# Shaping a minibinder against a minor tail protein

Our starting design is a 73-residue minibinder, and it has no convincing resting place on its target, a minor tail protein. The structures we discuss are computed, and every verdict on binding is a prediction rather than a measurement.

Here is the target, which may be one domain of the full protein: MAGFTDYLEDKVLEHVFGGNAYSAPSTLYVALYTVAPTDTGGGTEVSGGAYARQTAAFTVSGTNPTQASNSAAVEYPTATANYGTVVAVGIFDASSSGNLLAYANLTASKVVSTGDVFRFNSGDLDVTLA

And here is the starting binder: QRPNGWYYLGTDDPDQFAARFDFANGIAEIEAVSGDDVQYYPIPDPDMSDEELDALGRRYARQFREERARRAA

Here is the predicted structure of the unmutated complex.
Amino acid sequence: MAGFTDYLEDKVLEHVFGGNAYSAPSTLYVALYTVAPTDTGGGTEVSGGAYARQTAAFTVSGTNPTQASNSAAVEYPTATANYGTVVAVGIFDASSSGNLLAYANLTASKVVSTGDVFRFNSGDLDVTLA
Amino acid sequence: QRPNGWYYLGTDDPDQFAARFDFANGIAEIEAVSGDDVQYYPIPDPDMSDEELDALGRRYARQFREERARRAA
Repeated sequence: MAGFTDYLEDKVLEHVFGGNAYSAPSTLYVALYTVAPTDTGGGTEVSGGAYARQTAAFTVSGTNPTQASNSAAVEYPTATANYGTVVAVGIFDASSSGNLLAYANLTASKVVSTGDVFRFNSGDLDVTLA
Repeated sequence: QRPNGWYYLGTDDPDQFAARFDFANGIAEIEAVSGDDVQYYPIPDPDMSDEELDALGRRYARQFREERARRAA
């Protein structure tokens, strides 16, 4: 997964070069999308039933490139309403609303129906700068 | 028996896989992805541990990648 939003890119540049500090979010949240967002945000996030953004912790490692990967599984509650076809994931700084920081398309879309679980294993969510 | 759904059990290499269960329709499969192509492989024991499924998925993802490389040559 790669792709910082314009929001996050601006914050990084302001922090490093602009003299305007950006504080790391205390908690990161992973959202699912039925229409992928873009660098400016948008898209259509899953809604309804038991769906809620799930918290994720990341471990940063490596060089050339440096990579952040989820350090534990990210699992959504068993769906109580259809999500539809999940095509993308996003990382937010809040459990609702907030700012989209990064996003990526899934390599293959997944239909998630009532009764289904959707889960990322540890290491499945990777973020790099390219 | 684990709930139906999608379990991303793969690594972060450029080819990914997931396990899918839909017991009402008799589905227990590894979905392996290579480039734009997708291939499905059977899960012989749906009660396999997460570690066993991860190893199986990695094996099938590698197999699929190698098979595609041979066919593209």

Each step changes the binder and compares the result with the current lead, the best design so far.

## Step 1: Q16N

With Q16N, predicted affinity is essentially unchanged. This shortens an amide side chain in the binder's second strand by one carbon. Neither version settles on the target, so we have no contacts to compare, and the starting design stays.

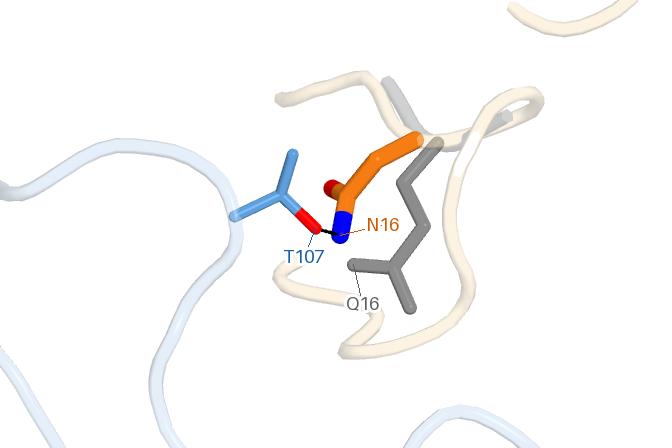
Q16N beside target T107, with the old side chain in gray, the new one in orange and the target in blue. In every panel, a dashed line is a polar contact in that particular model; only those that persist from model to model count as bonds in the text.

## Step 2: T11S

T11S is predicted to improve binding. The binder now finds a pose, in which loop residue S11 hydrogen-bonds to the target's D126. Serine keeps threonine's hydroxyl but drops its methyl, which may let the loop present that hydroxyl to a carboxylate more easily. This becomes the current lead.

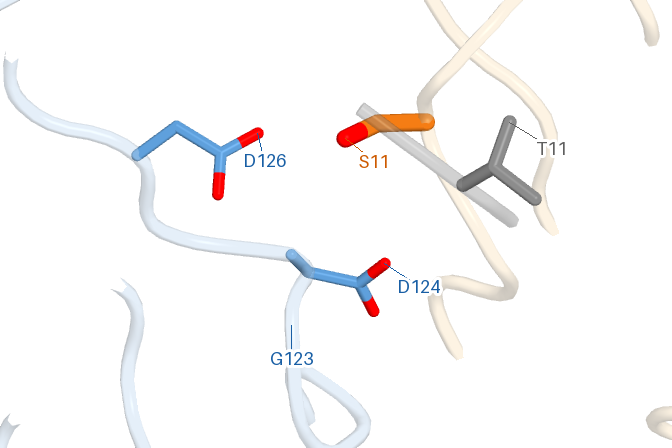
T11S with target G123, D124 and D126.

## Step 3: P3G+Y8F+Y40R

Predicted affinity is higher with P3G+Y8F+Y40R. In the first strand, F8 keeps the tyrosine's packing against target K110, F118 and F120 and its backbone pairing with R119. A plain aromatic ring suits those two phenylalanines and the lysine's hydrocarbon stem.

Yet position 8 loses its packing with target R119 and its backbone bond to N121. Loop residue G3 gives up the proline's contact with target V117, and S11 lets go of D126. Position 40, in the fourth strand, makes no lasting contact either way. These losses don't explain the gain, and we can't credit any single change. All three go forward.

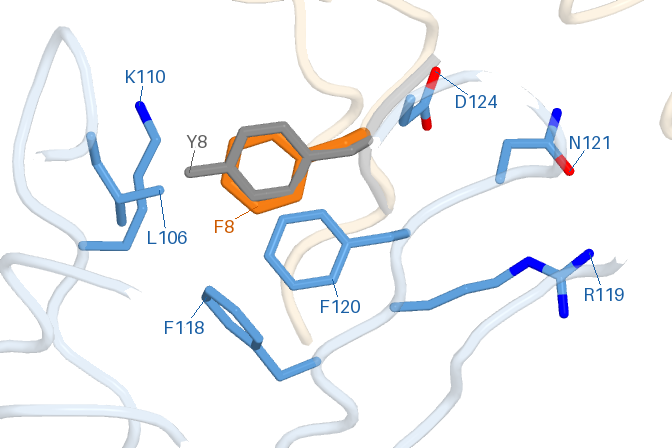
Y8F among target L106, K110, F118, R119 and F120.

## Step 4: F8I+D15E+E31R

F8I+D15E+E31R is predicted to impair binding. The binder takes a different pose: I8 leaves target F118 and F120, lies against K110, V112, D116 and V117, and pairs its backbone with V117 instead of R119. In the third strand, the charge reversal at 31 trades a salt bridge to target K110 for one to D116. Loop residue 15 loses a faint touch on target T107.

Either the missing ring or the reversed charge could be shifting the binder. We keep the current lead.

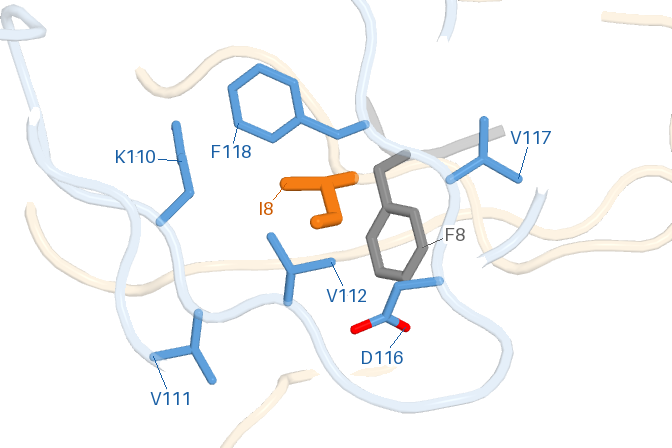
F8I near target K110, V112, V117 and F118, with the old binder laid onto the new pose.

## Step 5: G5R+W6S+P14D

Predicted affinity is far lower for G5R+W6S+P14D. No reliable pose remains. In the lead's first strand, W6 rests against target K110 and F118, hydrogen-bonds to the backbone of V111, and pairs its own backbone with V117 and R119. Serine offers little of that bulk or reach.

Meanwhile, arginine may crowd the spot where G5 grazes target D116 and V117, while loop residue P14 has no stable contact to lose. We can't divide the blame here, and none is kept.

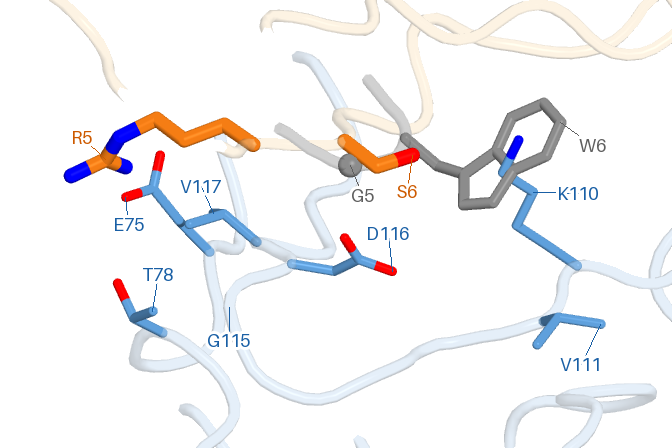
W6S and G5R near target K110, V111, D116 and V117.

## Step 6: Y7T+L9I+D13N

Y7T+L9I+D13N is predicted to weaken binding sharply. The model cannot place this variant with confidence. The lead's Y7, in the first strand, lies across target V117 and R119, a surface threonine is probably too small to cover. In the following loop, L9 only brushes target D124 and D13 holds no contact. That makes the lost ring my first suspect, though it isn't tested alone. The lead stands.

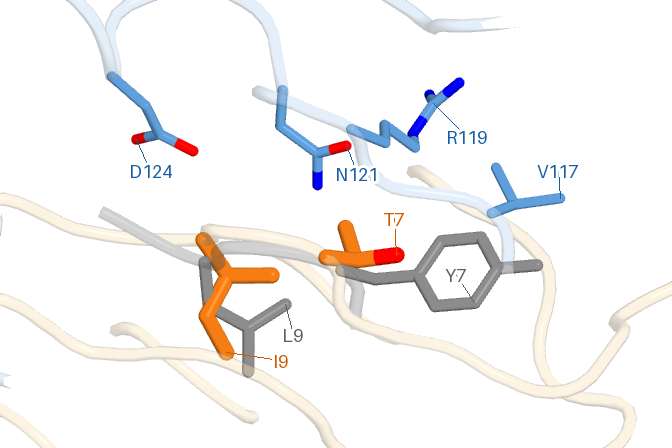
Y7T and L9I with target V117, R119, N121 and D124.

## Step 7: D15N

D15N leaves predicted binding about where it was. Neutralizing this loop residue removes only a glancing contact with target T107, so its charge seems to matter little. We stay with aspartate.

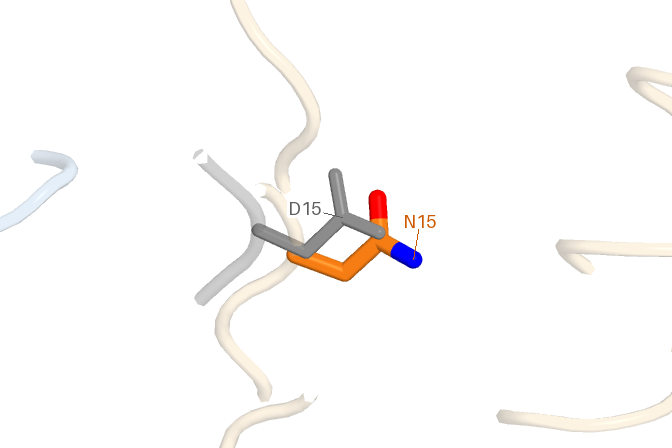
D15N, with no target residue close enough to draw.

## Step 8: F17L

For F17L, predicted affinity is higher. Neither residue at this second-strand position holds on to the target, so the contacts give no explanation. Perhaps the smaller hydrophobic side chain helps the binder's own strands settle. L17 joins the current lead.

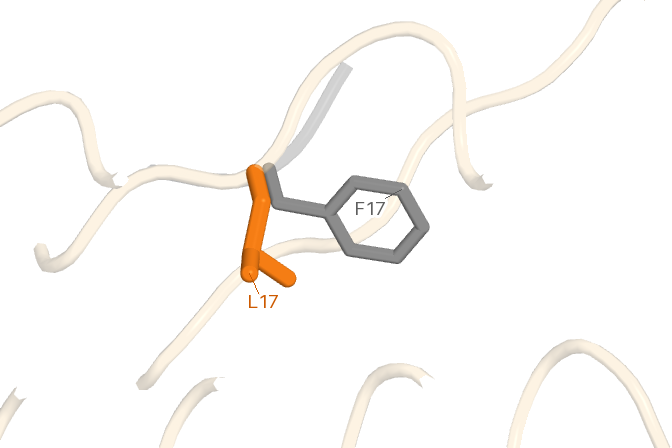
F17L, with no target residue within drawing distance.

## Step 9: L9V+P14T+F21L+A24D

Together, L9V+P14T+F21L+A24D are predicted to improve binding. V9 skims target N121 and D124 just as leucine does. Loop positions 14 and 24 and second-strand position 21 make no persistent contact before or after.

The differences appear elsewhere. The binder's F8 now also leans on target L106 and D124, and the S11 backbone hydrogen-bonds to D124, while Q16 loses its packing against A108. The binder may be seating itself a little differently, though we can't say which change is responsible. All four are carried forward.

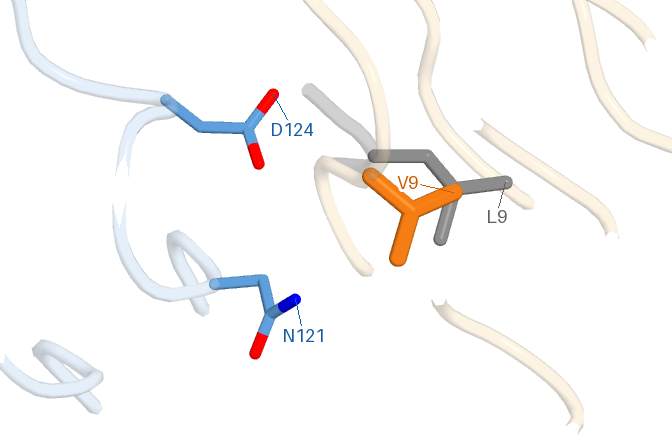
L9V beside target N121 and D124.

## Step 10: G5V+W6F+Q16V+L17R

With G5V+W6F+Q16V+L17R, predicted affinity falls steeply. The pose becomes uncertain. Phenylalanine keeps a ring at 6 but lacks the indole NH that can bond to the backbone of target V111. Likewise, valine cannot make Q16's hydrogen bonds to the backbone of target T107 and A108.

The other changes add bulk at G5, next to target D116 and V117, and charge at L17, which grazes D124. Any of these could contribute, and the lead is unchanged.

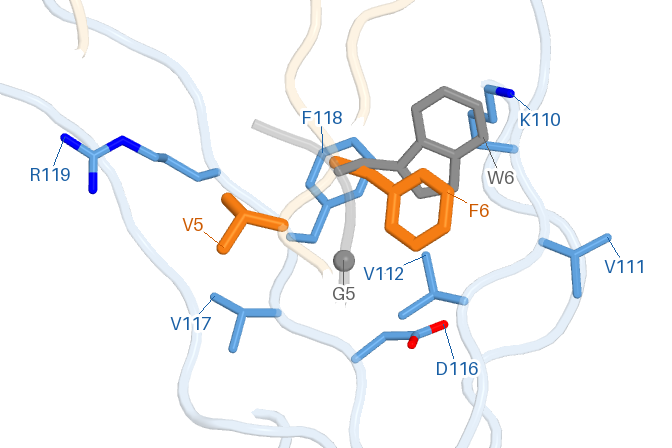
W6F and G5V near target K110, V111, D116, V117 and F118.

## Step 11: F8Y+D13N+E31S

F8Y+D13N+E31S is predicted to impair binding severely. Y8 keeps most of the phenylalanine's contacts, losing target D124 but adding a hydrogen bond to the backbone of A108. Residue 13 moves from brushing target D126 to brushing Q67. S31 loses the salt bridge to target K110.

Elsewhere, the binder's R2 approaches the like-charged target R119, and Q16 stops packing against T107. The binder's D54 exchanges its hydrogen bond to target N121 for a salt bridge to R119, and leaves the acidic D124. Since earlier leads hold a pose with tyrosine at 8, I suspect the lost K110 bridge, but it isn't isolated. We keep none of these.

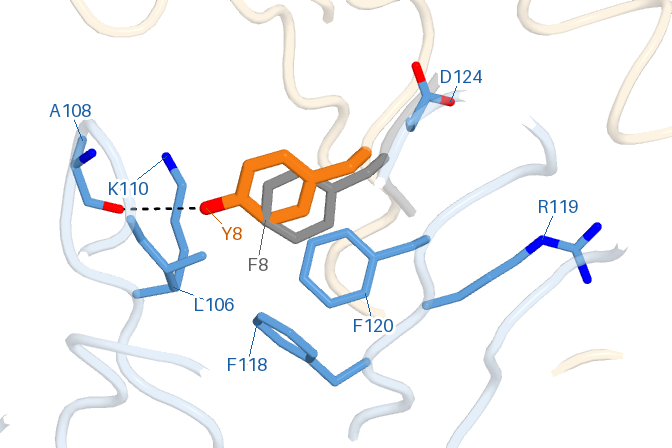
F8Y among target L106, A108, K110, F118 and F120.

## Step 12: N4R+A18S+R20N+V33I

Predicted affinity is much lower with N4R+A18S+R20N+V33I. Loop residue R4 keeps its backbone pairing with target V117, and adds a salt bridge to D116, packing against G115 and a bond to the backbone of T114. In the second strand, S18 turns a light touch on target K110 into a hydrogen bond. In the third, I33 covers target T107 and A108 as valine does.

Against that, second-strand N20 loses arginine's salt bridge to target D116, and the binder's D54 loses its bond to N121. Perhaps D116 is better met from position 20, but the contacts don't readily explain so large a drop. The lead holds.

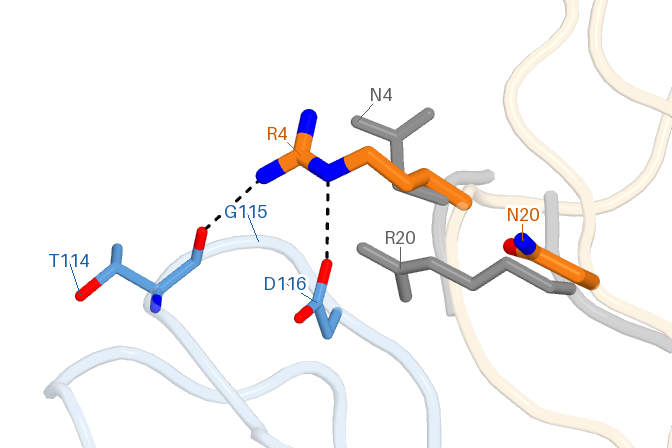
N4R and R20N with target T114, G115 and D116.

## Step 13: Q1S+D12N+R59E

Q1S+D12N+R59E makes little difference to predicted binding. Position 1 at the chain's start and position 59 in the helix have no regular target partner. In the loop, N12 loses a marginal contact with target D126. We don't adopt these changes.

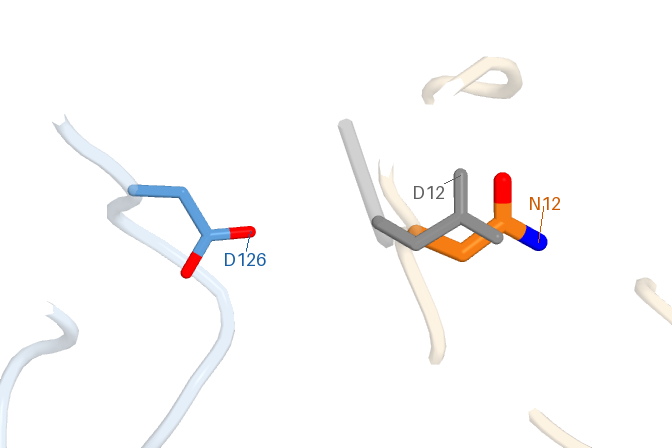
D12N near target D126.

## Step 14: W6S

On its own, W6S makes predicted affinity far lower. The binder no longer docks convincingly, so this change from step 5 is enough by itself to undo the modelled interface. Serine still has a backbone to pair with target V117 and R119. I infer that the pairing needs support from the indole, which covers K110 and F118 and bonds to V111. Tryptophan stays.

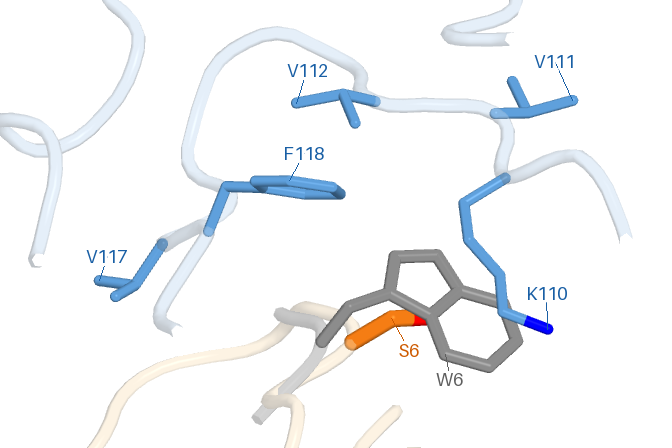
W6S near target K110, V111, V117 and F118, with the variant laid onto the earlier design's pose.

## Step 15: D12N

Predicted affinity holds roughly steady with D12N alone. Its slight contact with target D126 disappears again. Removing an acid beside another acid might ease repulsion, but they seem to meet too loosely for that to count. The lead keeps D12.

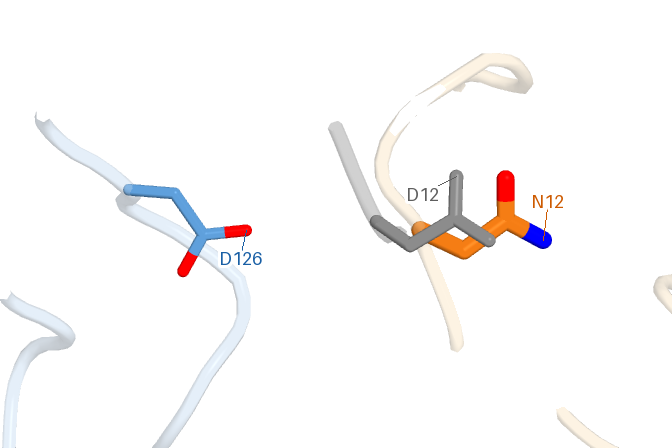
The single change D12N beside target D126.

## Step 16: Q1S+D12N+L53V

For Q1S+D12N+L53V, predicted binding is much the same. This time N12 still grazes target D126, while position 1 and helix position 53 form no lasting contact. The binder's D50 loses its salt bridge to target R119, and R2 draws near that same positive charge, but D54 leaves the like-charged D124. These shifts may offset one another or simply be minor. The lead remains.

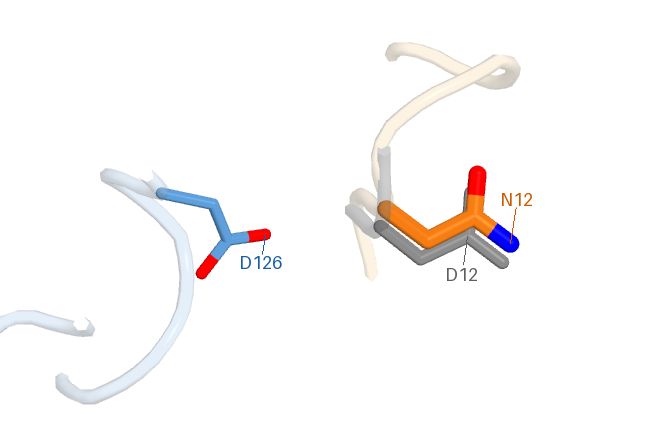
D12N with target D126, in the Q1S+D12N+L53V variant.

## Step 17: R59E

R59E by itself has no clear effect on predicted affinity. Neither side chain engages the target, which probably explains why this helix position tolerates a charge reversal. We leave it as arginine.

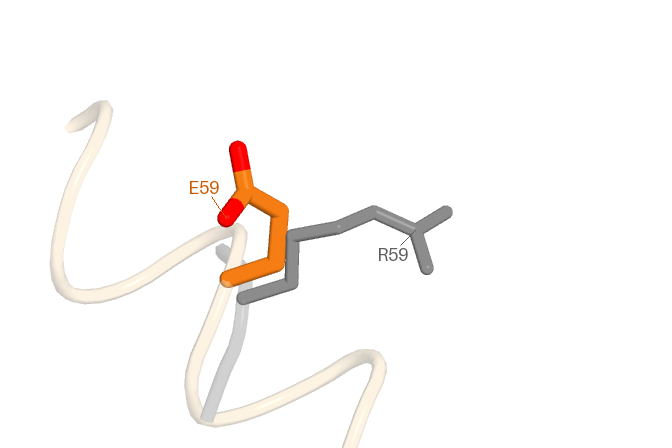
R59E, with no target residue near enough to show.

## Step 18: N4D+Y7H+Q16L

N4D+Y7H+Q16L is predicted to impair binding greatly. No dependable pose emerges. Aspartate puts a negative charge where N4 pairs with target V117, next to the acidic D116. Histidine offers a smaller, more polar ring to target V117 and R119. Leucine, like valine before it, cannot make Q16's bonds to the backbone of target T107 and A108. Each is a plausible cause, and none is kept.

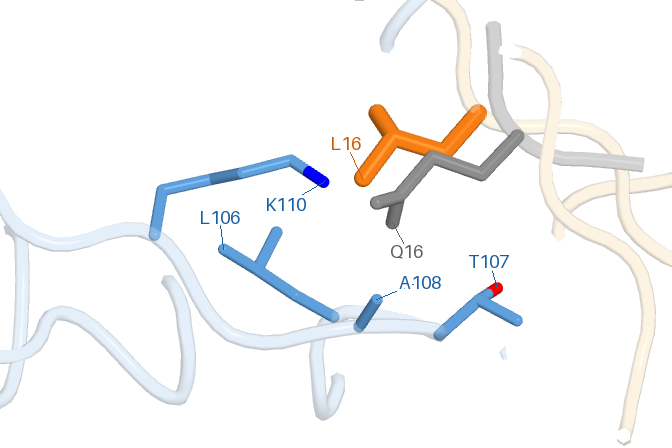
Q16L near target L106, T107, A108 and K110, with the variant laid onto the earlier design's pose.

## The design we end with

The best design is the one from step 9, carrying P3G+Y8F+L9V+T11S+P14T+F17L+F21L+A24D+Y40R. Its predicted affinity is far higher than the starting design's, and its interface is modelled with confidence.

Its sequence is: QRGNGWYFVGSDDTDQLAARLDFDNGIAEIEAVSGDDVQRYPIPDPDMSDEELDALGRRYARQFREERARRAA

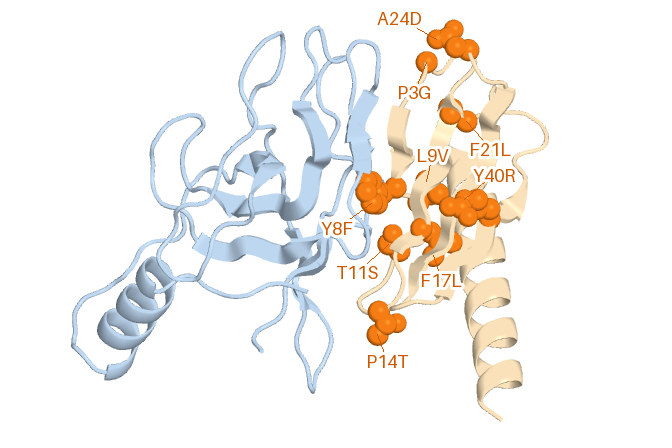
The whole final complex, with the target in pale blue, the binder in pale orange and side chains that differ from the start as orange spheres.

## What this target wants

The predictions favor a binder that pairs its backbone with target V117, R119 and N121, here through positions 4, 6 and 8, and covers the neighboring surface with aromatic rings. Tryptophan at 6, over target K110 and F118, has the firmest support. Tyrosine at 7 covers V117 and R119, and phenylalanine at 8 covers L106, K110, F118 and F120.

Around that core, the favored design has a small hydroxyl at 11 for target D124, an amide at 16 for the backbone of T107 and A108, and a hydrophobic residue at 33 against that same loop. R20 and E31 complement target D116 and K110. From the helix, D50 meets target R119, apparently dispensably, and D54 bonds to N121. Leucine is preferred to phenylalanine at 17, while 1, 12, 15, 53 and 59 tolerate the changes tried.

The predictions argue most directly against trading W6 for a small side chain. They also disfavor enlarging G5, shrinking the rings at 7 and 8, making 16 hydrophobic, and removing the charges at 20 and 31, although that evidence comes only from combined changes.